# Nanobody variants against a Deinococcus glutaredoxin family protein

Target, a glutaredoxin family protein from Deinococcus: MTQQPIRMYSTSWCPDCRAAKMALDKKGIAYQEINIEEQPDAAEYVMSVNGGRRSVPTLQYGDTAASLSGFSIVKLNDFLGKAGLA

Starting nanobody, numbered sequentially along the chain: EVQLVESGGGLVQPGGSLRLSCAASGRLDDLLLMAWYRQAPGKGRELVAGITISGKELYADSVKGRFTISRDNAKNTLYLQMNSLRPEDTAVYYCAAILVEPAPPSEYKVKPKRYWGQGTLVTVSS

Backbone model:
Amino acid sequence: MTQQPIRMYSTSWCPDCRAAKMALDKKGIAYQEINIEEQPDAAEYVMSVNGGRRSVPTLQYGDTAASLSGFSIVKLNDFLGKAGLA
Amino acid sequence: EVQLVESGGGLVQPGGSLRLSCAASGRLDDLLLMAWYRQAPGKGRELVAGITISGKELYADSVKGRFTISRDNAKNTLYLQMNSLRPEDTAVYYCAAILVEPAPPSEYKVKPKRYWGQGTLVTVSS
Repeated sequence: MTQQPIRMYSTSWCPDCRAAKMALDKKGIAYQEINIEEQPDAAEYVMSVNGGRRSVPTLQYGDTAASLSGFSIVKLNDFLGKAGLA
Repeated sequence: EVQLVESGGGLVQPGGSLRLSCAASGRLDDLLLMAWYRQAPGKGRELVAGITISGKELYADSVKGRFTISRDNAKNTLYLQMNSLRPEDTAVYYCAAILVEPAPPSEYKVKPKRYWGQGTLVTVSS
């Protein structure tokens, strides 16, 4: 049985990423962060799940992924529901 | 430790087809995507196609409509179907696997790791 954390794909300067981090922290949800500016392999993954765009923040849980660019609590809750975490 | 073994390369005439295979073994937990790259003589290695664990596909513009990437999850095998081959497709084709290896619970900034196969030569010529 594979257990994976939530992963956030981000850049160093990213207001939506900061908003997403704050929202996850408020909910007490742990996550790992991968910087796609520093990690080209992560950027390739982000483009693959976002139709070719380097959209941040992108959240991943297992094989479920979604862009939360233009962050809102609605988008976060939708992702958590699709991932089976809410 | 991930091992990737490519096969299926060879000599083919322009307009022909080849199917490349890449058998993956070892610790494949937390796989993000697998991909094919190629390197022509005197050039850098370039992305050809990628596929995520959920099946989302990405192609280089130069191969769209001619090449198809696929993955057999049960066999951990990556494929590249190459149709309508051209002399400019001549290159060594490399399989790659990109994953995030397990980290201690205290490690919240992580990075992916890429593994390479040995490559398989594709030559398209008359």

All structures and binding effects here are computed estimates that only experiments could confirm.

## CDR1 and the end of CDR3

Problem: State how L33Y, in the binder's CDR1, alters the predicted interaction.

Solution: The predicted interaction is enhanced, and this variant becomes the working design. Leu33 lies against target Tyr45, whereas Tyr33 rests on Glu44 in the same helix. Binder Leu47 and Val100 gain contacts, although Asp30 loses its salt bridge to target Arg7. The larger ring may seat the binder better against the helix.

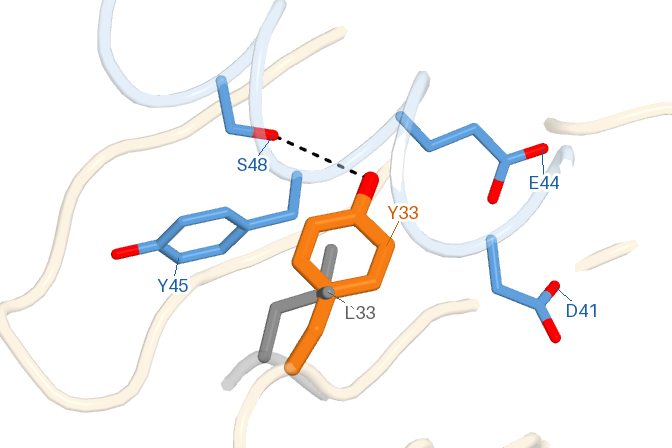
L33Y near target Glu44 and Tyr45, with the old side chain gray, the new one orange and target residues blue. The close-ups each come from a single predicted structure, whose polar contacts are dashed; the description keeps to bonds found in a majority of the models.

Problem: Is modelled binding preserved, improved or reduced following R114G in CDR3?

Solution: Modelled binding is sharply reduced, so Arg114 stays. Arginine lies against target Asp41 and forms a salt bridge with it. Glycine has no side chain for either role, which may be why no reliable complex is predicted.

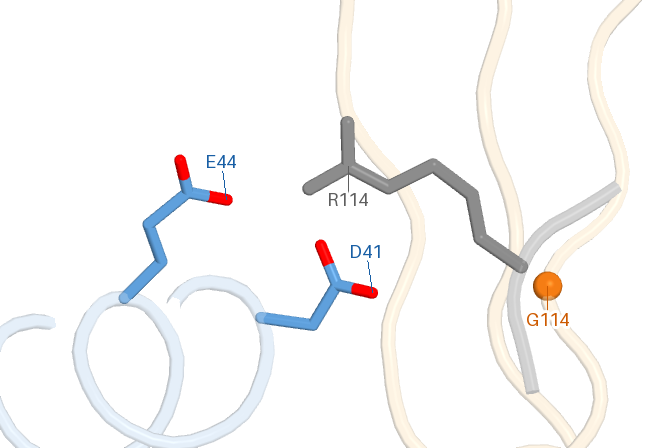
R114G laid onto the earlier design's pose, beside target Asp41 and Glu44.

Problem: Is the CDR3 variant E107N+V110Y expected to bind less well than the working design, as well, or better?

Solution: It is expected to bind far less well and is dropped. Binder Glu107 only grazes target Gln32, but Val110 sits against target Gln32 and Ile34 and pairs its backbone with Glu33. The variant cannot be placed with confidence. Tyrosine may be too bulky beside this strand, though the two mutations are not separated.

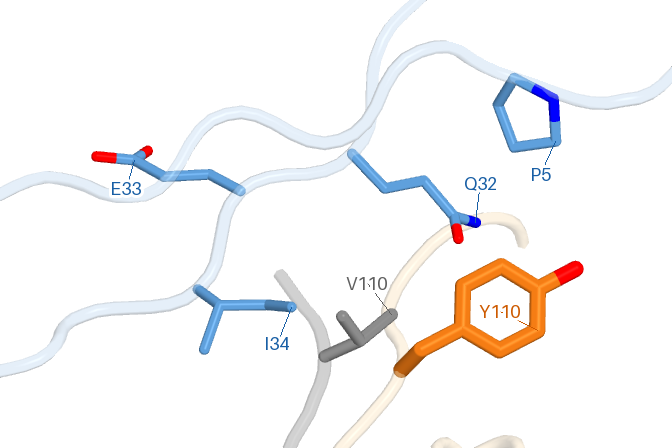
V110Y laid onto the earlier design's pose, near target Gln32, Glu33 and Ile34.

Problem: Does Y108K, in CDR3, give the target a stronger predicted partner?

Solution: Yes, a stronger partner is predicted, and Lys108 is kept. The backbone hydrogen bond to target Glu33 survives, while the tyrosine's packing against that residue goes. No new contact explains the gain, although a positive charge plausibly suits the acidic neighbour.

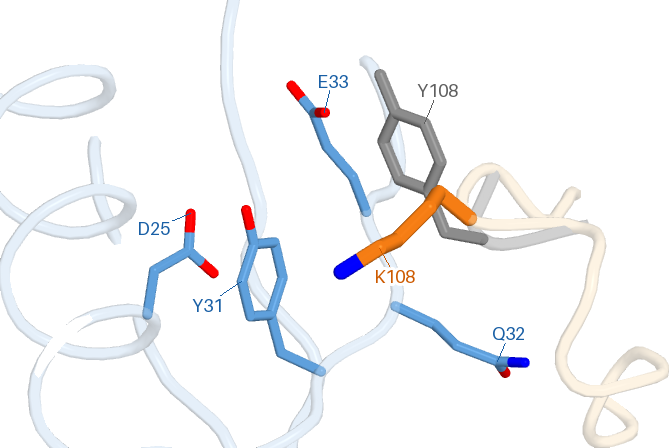
Y108K near target Asp25, Tyr31, Gln32 and Glu33.

## Around the target helix

Problem: Is L58V, in CDR2, a gain or a loss for computed binding?

Solution: It is a large computed loss, so Leu58 stays. Leucine spans target Glu44, Met47 and Ser48, while valine scarcely reaches Ser48. Binder Tyr33 and Leu47 also lose their packing on Glu44. Valine seems too short to support this side of the interface.

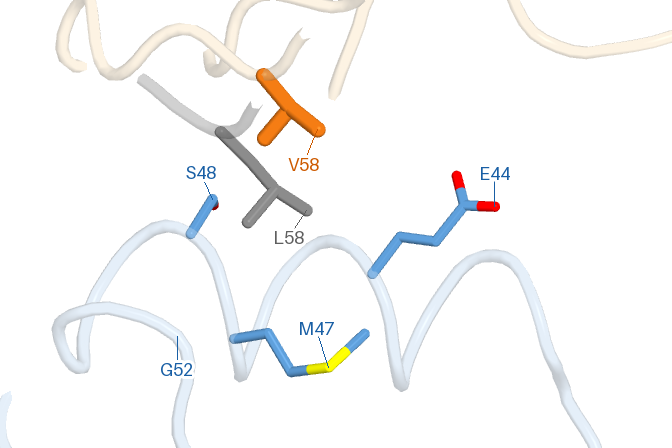
L58V beside target Glu44, Met47 and Ser48.

Problem: Explain what L32E, in CDR1, does to predicted binding.

Solution: It greatly impairs predicted binding and is rejected. Glu32 gains a salt bridge to target Arg7 and a hydrogen bond to Gln60, but gives up leucine's packing on target Tyr45. Nonpolar cover for that ring appears to matter more than the new polar bonds.

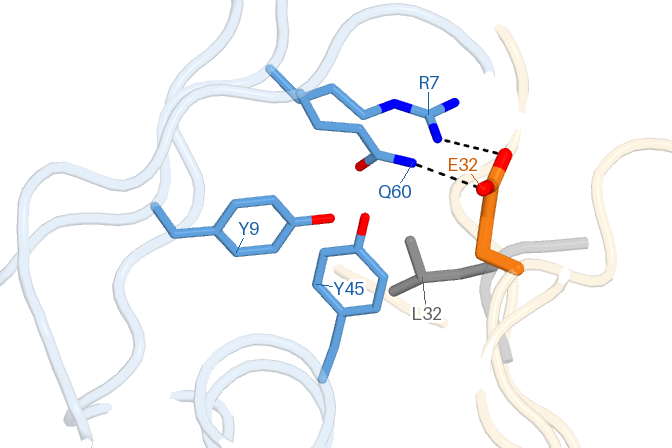
L32E among target Arg7, Tyr9, Tyr45 and Gln60.

Problem: State how Y33L+K111L, in CDR1 and CDR3, alters the modelled interaction.

Solution: The modelled interaction is greatly diminished, and neither mutation is kept. Binder residue 33 shifts from target Glu44 back to Tyr45, and binder Leu47 and Leu58 also leave Glu44. Leu111 rests on target Gln39 as lysine does. Undoing the earlier gain at 33 is a likely cause, but K111L may contribute.

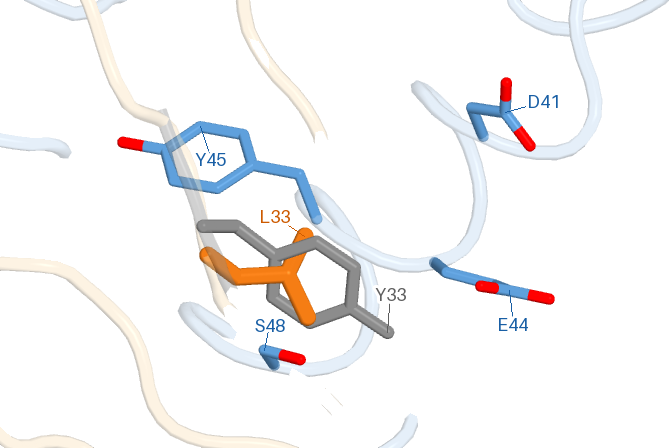
Y33L near target Asp41, Glu44, Tyr45 and Ser48.

Problem: Is predicted binding preserved, improved or reduced following E57T+I98L, in CDR2 and CDR3?

Solution: Predicted binding is improved, and both mutations carry forward. Binder residue 57 still skims target Ser48, and 98 still lies on target Asp41. Elsewhere, binder Tyr33 and Ile53 gain contact with target Ser48 and Asp63 respectively, while other contacts lapse. These shifts single out neither mutation.

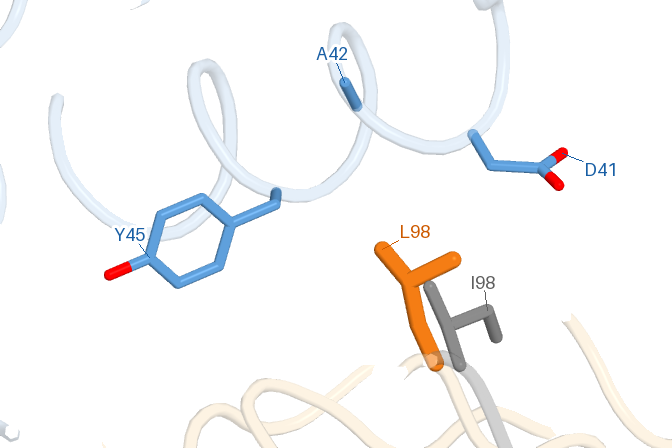
I98L beside target Asp41, Ala42 and Tyr45.

Problem: Does P112V, in CDR3, give the target a stronger modelled partner?

Solution: Yes, the modelled partner is stronger, and Val112 joins the working design. Proline leans on target Gln39 alone. Valine also reaches target Ile34 and Ala42, and binder residues 110 and 112 both gain backbone hydrogen bonds to Gln39. Unlike proline, valine has a backbone NH to donate, which may help alongside the wider packing.

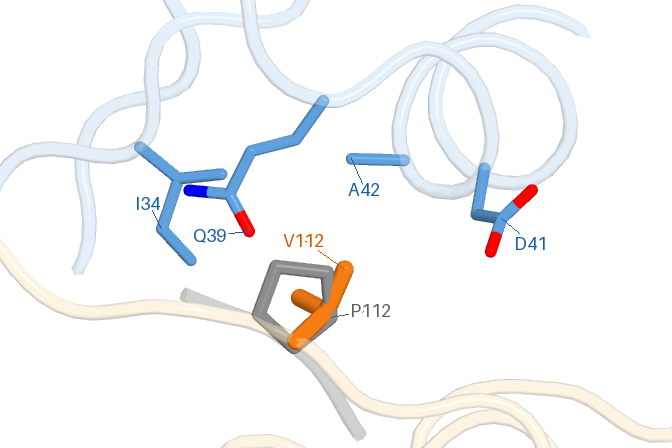
P112V among target Ile34, Gln39, Asp41 and Ala42.

## CDR2 and the patch around target Arg7

Problem: Is S54G, in CDR2, a gain or a loss for predicted binding?

Solution: Seemingly neither: the prediction is about level, and Ser54 stays. Both residues merely brush target Asp63, so the serine hydroxyl probably contributes little.

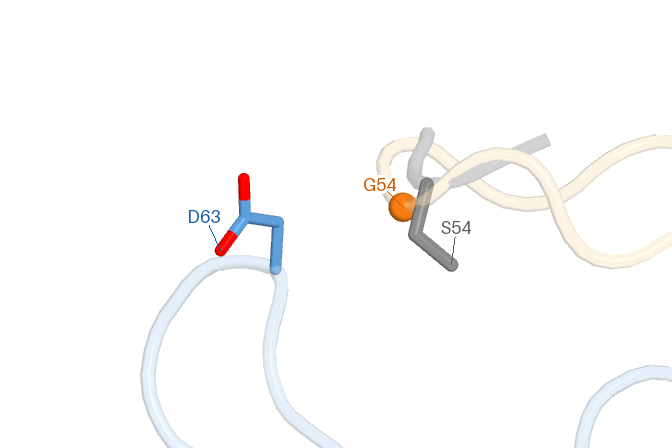
S54G beside target Asp63.

Problem: Explain what L58I+K109R, in CDR2 and CDR3, does to computed binding.

Solution: It leaves computed binding essentially unchanged and is not adopted. Ile58 loses target Met47 but holds on to Ser48, perhaps explaining why it is tolerated better than valine. Arg109, like lysine, has only glancing contact with target Glu33. Binder Tyr33 gains a hydrogen bond to target Glu44, without net benefit.

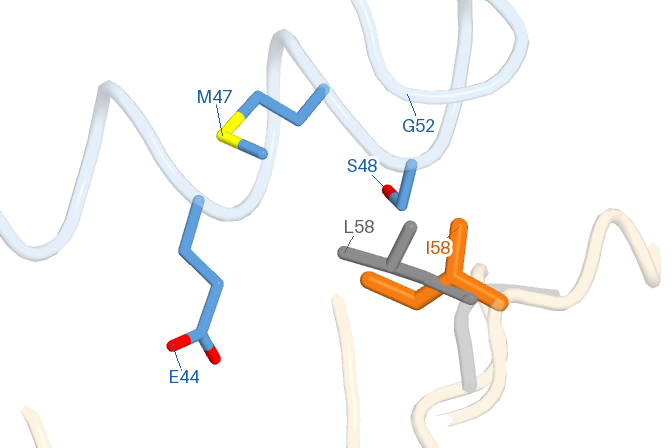
L58I beside target Glu44, Met47 and Ser48.

Problem: Is L32I+V100W, in CDR1 and CDR3, expected to bind less well than the working design, as well, or better?

Solution: It is expected to bind less well and is set aside. Ile32 still covers target Tyr45. Trp100 keeps valine's contact with target Arg7, adds Gln4 and Ile34, and hydrogen-bonds to Tyr9. However, binder Asp30 loses its salt bridge to Arg7, and binder Thr52 leaves target Ser48. The large ring may displace its neighbours, though L32I could share the blame.

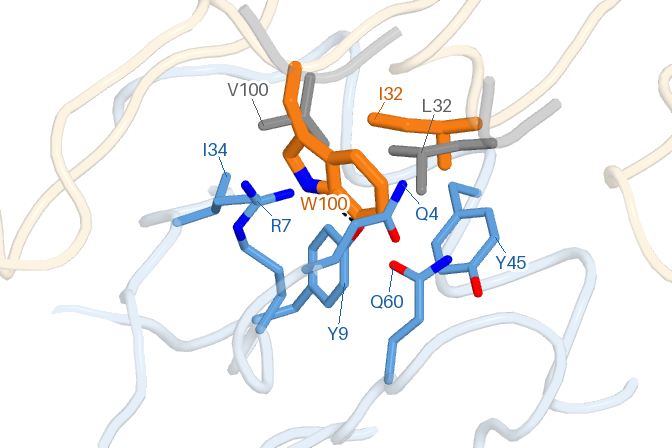
V100W and L32I near target Gln4, Arg7, Tyr9, Ile34 and Tyr45.

Problem: State how T52A+K109R, in CDR2 and CDR3, alters the predicted interaction.

Solution: The predicted interaction is enhanced, and both mutations are kept. The smaller Ala52 retains target Tyr45 but releases Ser48. Where Lys109 hardly meets target Glu33, Arg109 now forms a salt bridge with target Glu38. Binder Tyr33 also hydrogen-bonds to target Glu44. K109R brings no gain alongside L58I, so context may matter, and neither mutation can claim sole credit.

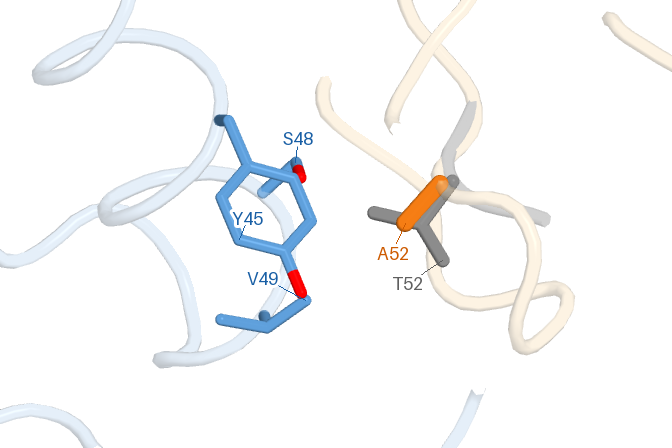
T52A beside target Tyr45, Ser48 and Val49.

Problem: Is modelled binding preserved, improved or reduced following V100D in CDR3?

Solution: Modelled binding is severely reduced, so Val100 stays. Valine lies against target Arg7, and although aspartate might seem a natural partner for arginine, no dependable complex emerges. The site probably calls for nonpolar packing, with a charge too costly to strip of water.

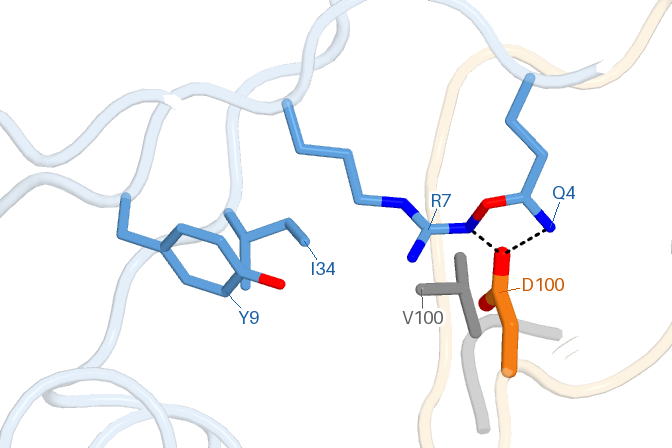
V100D laid onto the earlier design's pose, near target Arg7, Tyr9 and Ile34.

## Acidic edges of the target

Problem: Is S54R+E107Y, in CDR2 and CDR3, expected to bind less well than the working design, as well, or better?

Solution: It is expected to bind less well and is discarded. Arg54 turns serine's faint contact with target Asp63 into packing and a salt bridge, while Tyr107 keeps the backbone hydrogen bond to target Gln32. These contacts do not account for the loss.

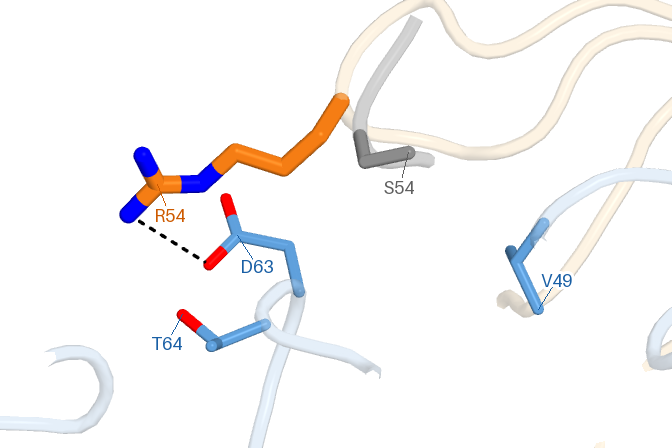
S54R near target Val49, Asp63 and Thr64.

Problem: Does R109H, in CDR3, give the target a stronger predicted partner?

Solution: No, a roughly equivalent one is predicted, and Arg109 stays. Histidine trades the salt bridge with target Glu38 for packing and a hydrogen bond on Glu33, and binder Lys108 gains a hydrogen bond to the backbone of target Tyr31. The exchanges appear to balance.

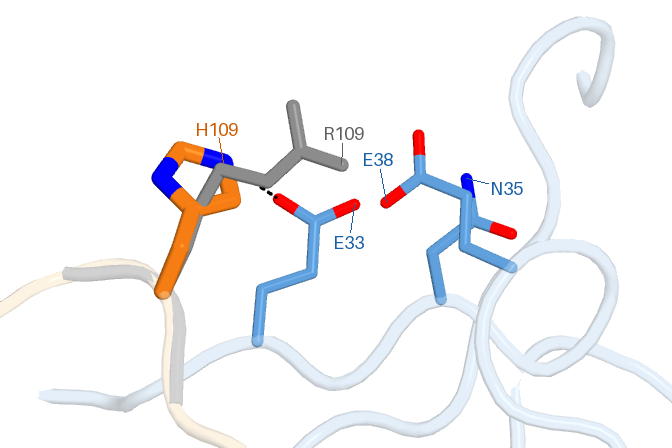
R109H near target Glu33, Asn35 and Glu38.

## The whole interface

The best design carries L33Y+T52A+E57T+I98L+Y108K+K109R+P112V and is predicted to bind far better than the start.

Its sequence: EVQLVESGGGLVQPGGSLRLSCAASGRLDDLLYMAWYRQAPGKGRELVAGIAISGKTLYADSVKGRFTISRDNAKNTLYLQMNSLRPEDTAVYYCAALLVEPAPPSEKRVKVKRYWGQGTLVTVSS

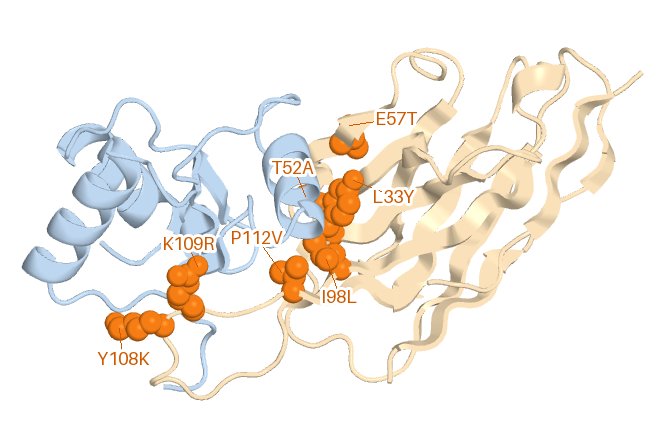
The final complex, with the target pale blue, the binder pale orange and side chains that differ from the start as orange spheres.

Along the target helix, the predictions favor a binder with nonpolar Leu32 on target Tyr45, aromatic Tyr33 joining framework Tyr37 and Leu47 around target Glu44, and a residue at 58 long enough to rest on target Ser48. Binder Arg114 supplies a positive charge for target Asp41 and Glu44. The binder's Ala52, Thr57 and Leu98 are supported only as members of pairs.

Along the target strand and loop from Gln32 to Gln39, the predictions favor backbone hydrogen bonds from CDR3, compact valines at binder positions 110 and 112, and lysine at 108. Either arginine or histidine serves at 109, and a small nonpolar residue suits 100.

They disfavor acidic residues at binder positions 32 and 100, valine at 58 and glycine at 114. Paired mutations also cast doubt on large rings at 100 and 110. An added salt bridge does not by itself ensure better predicted binding, especially when it costs nonpolar packing.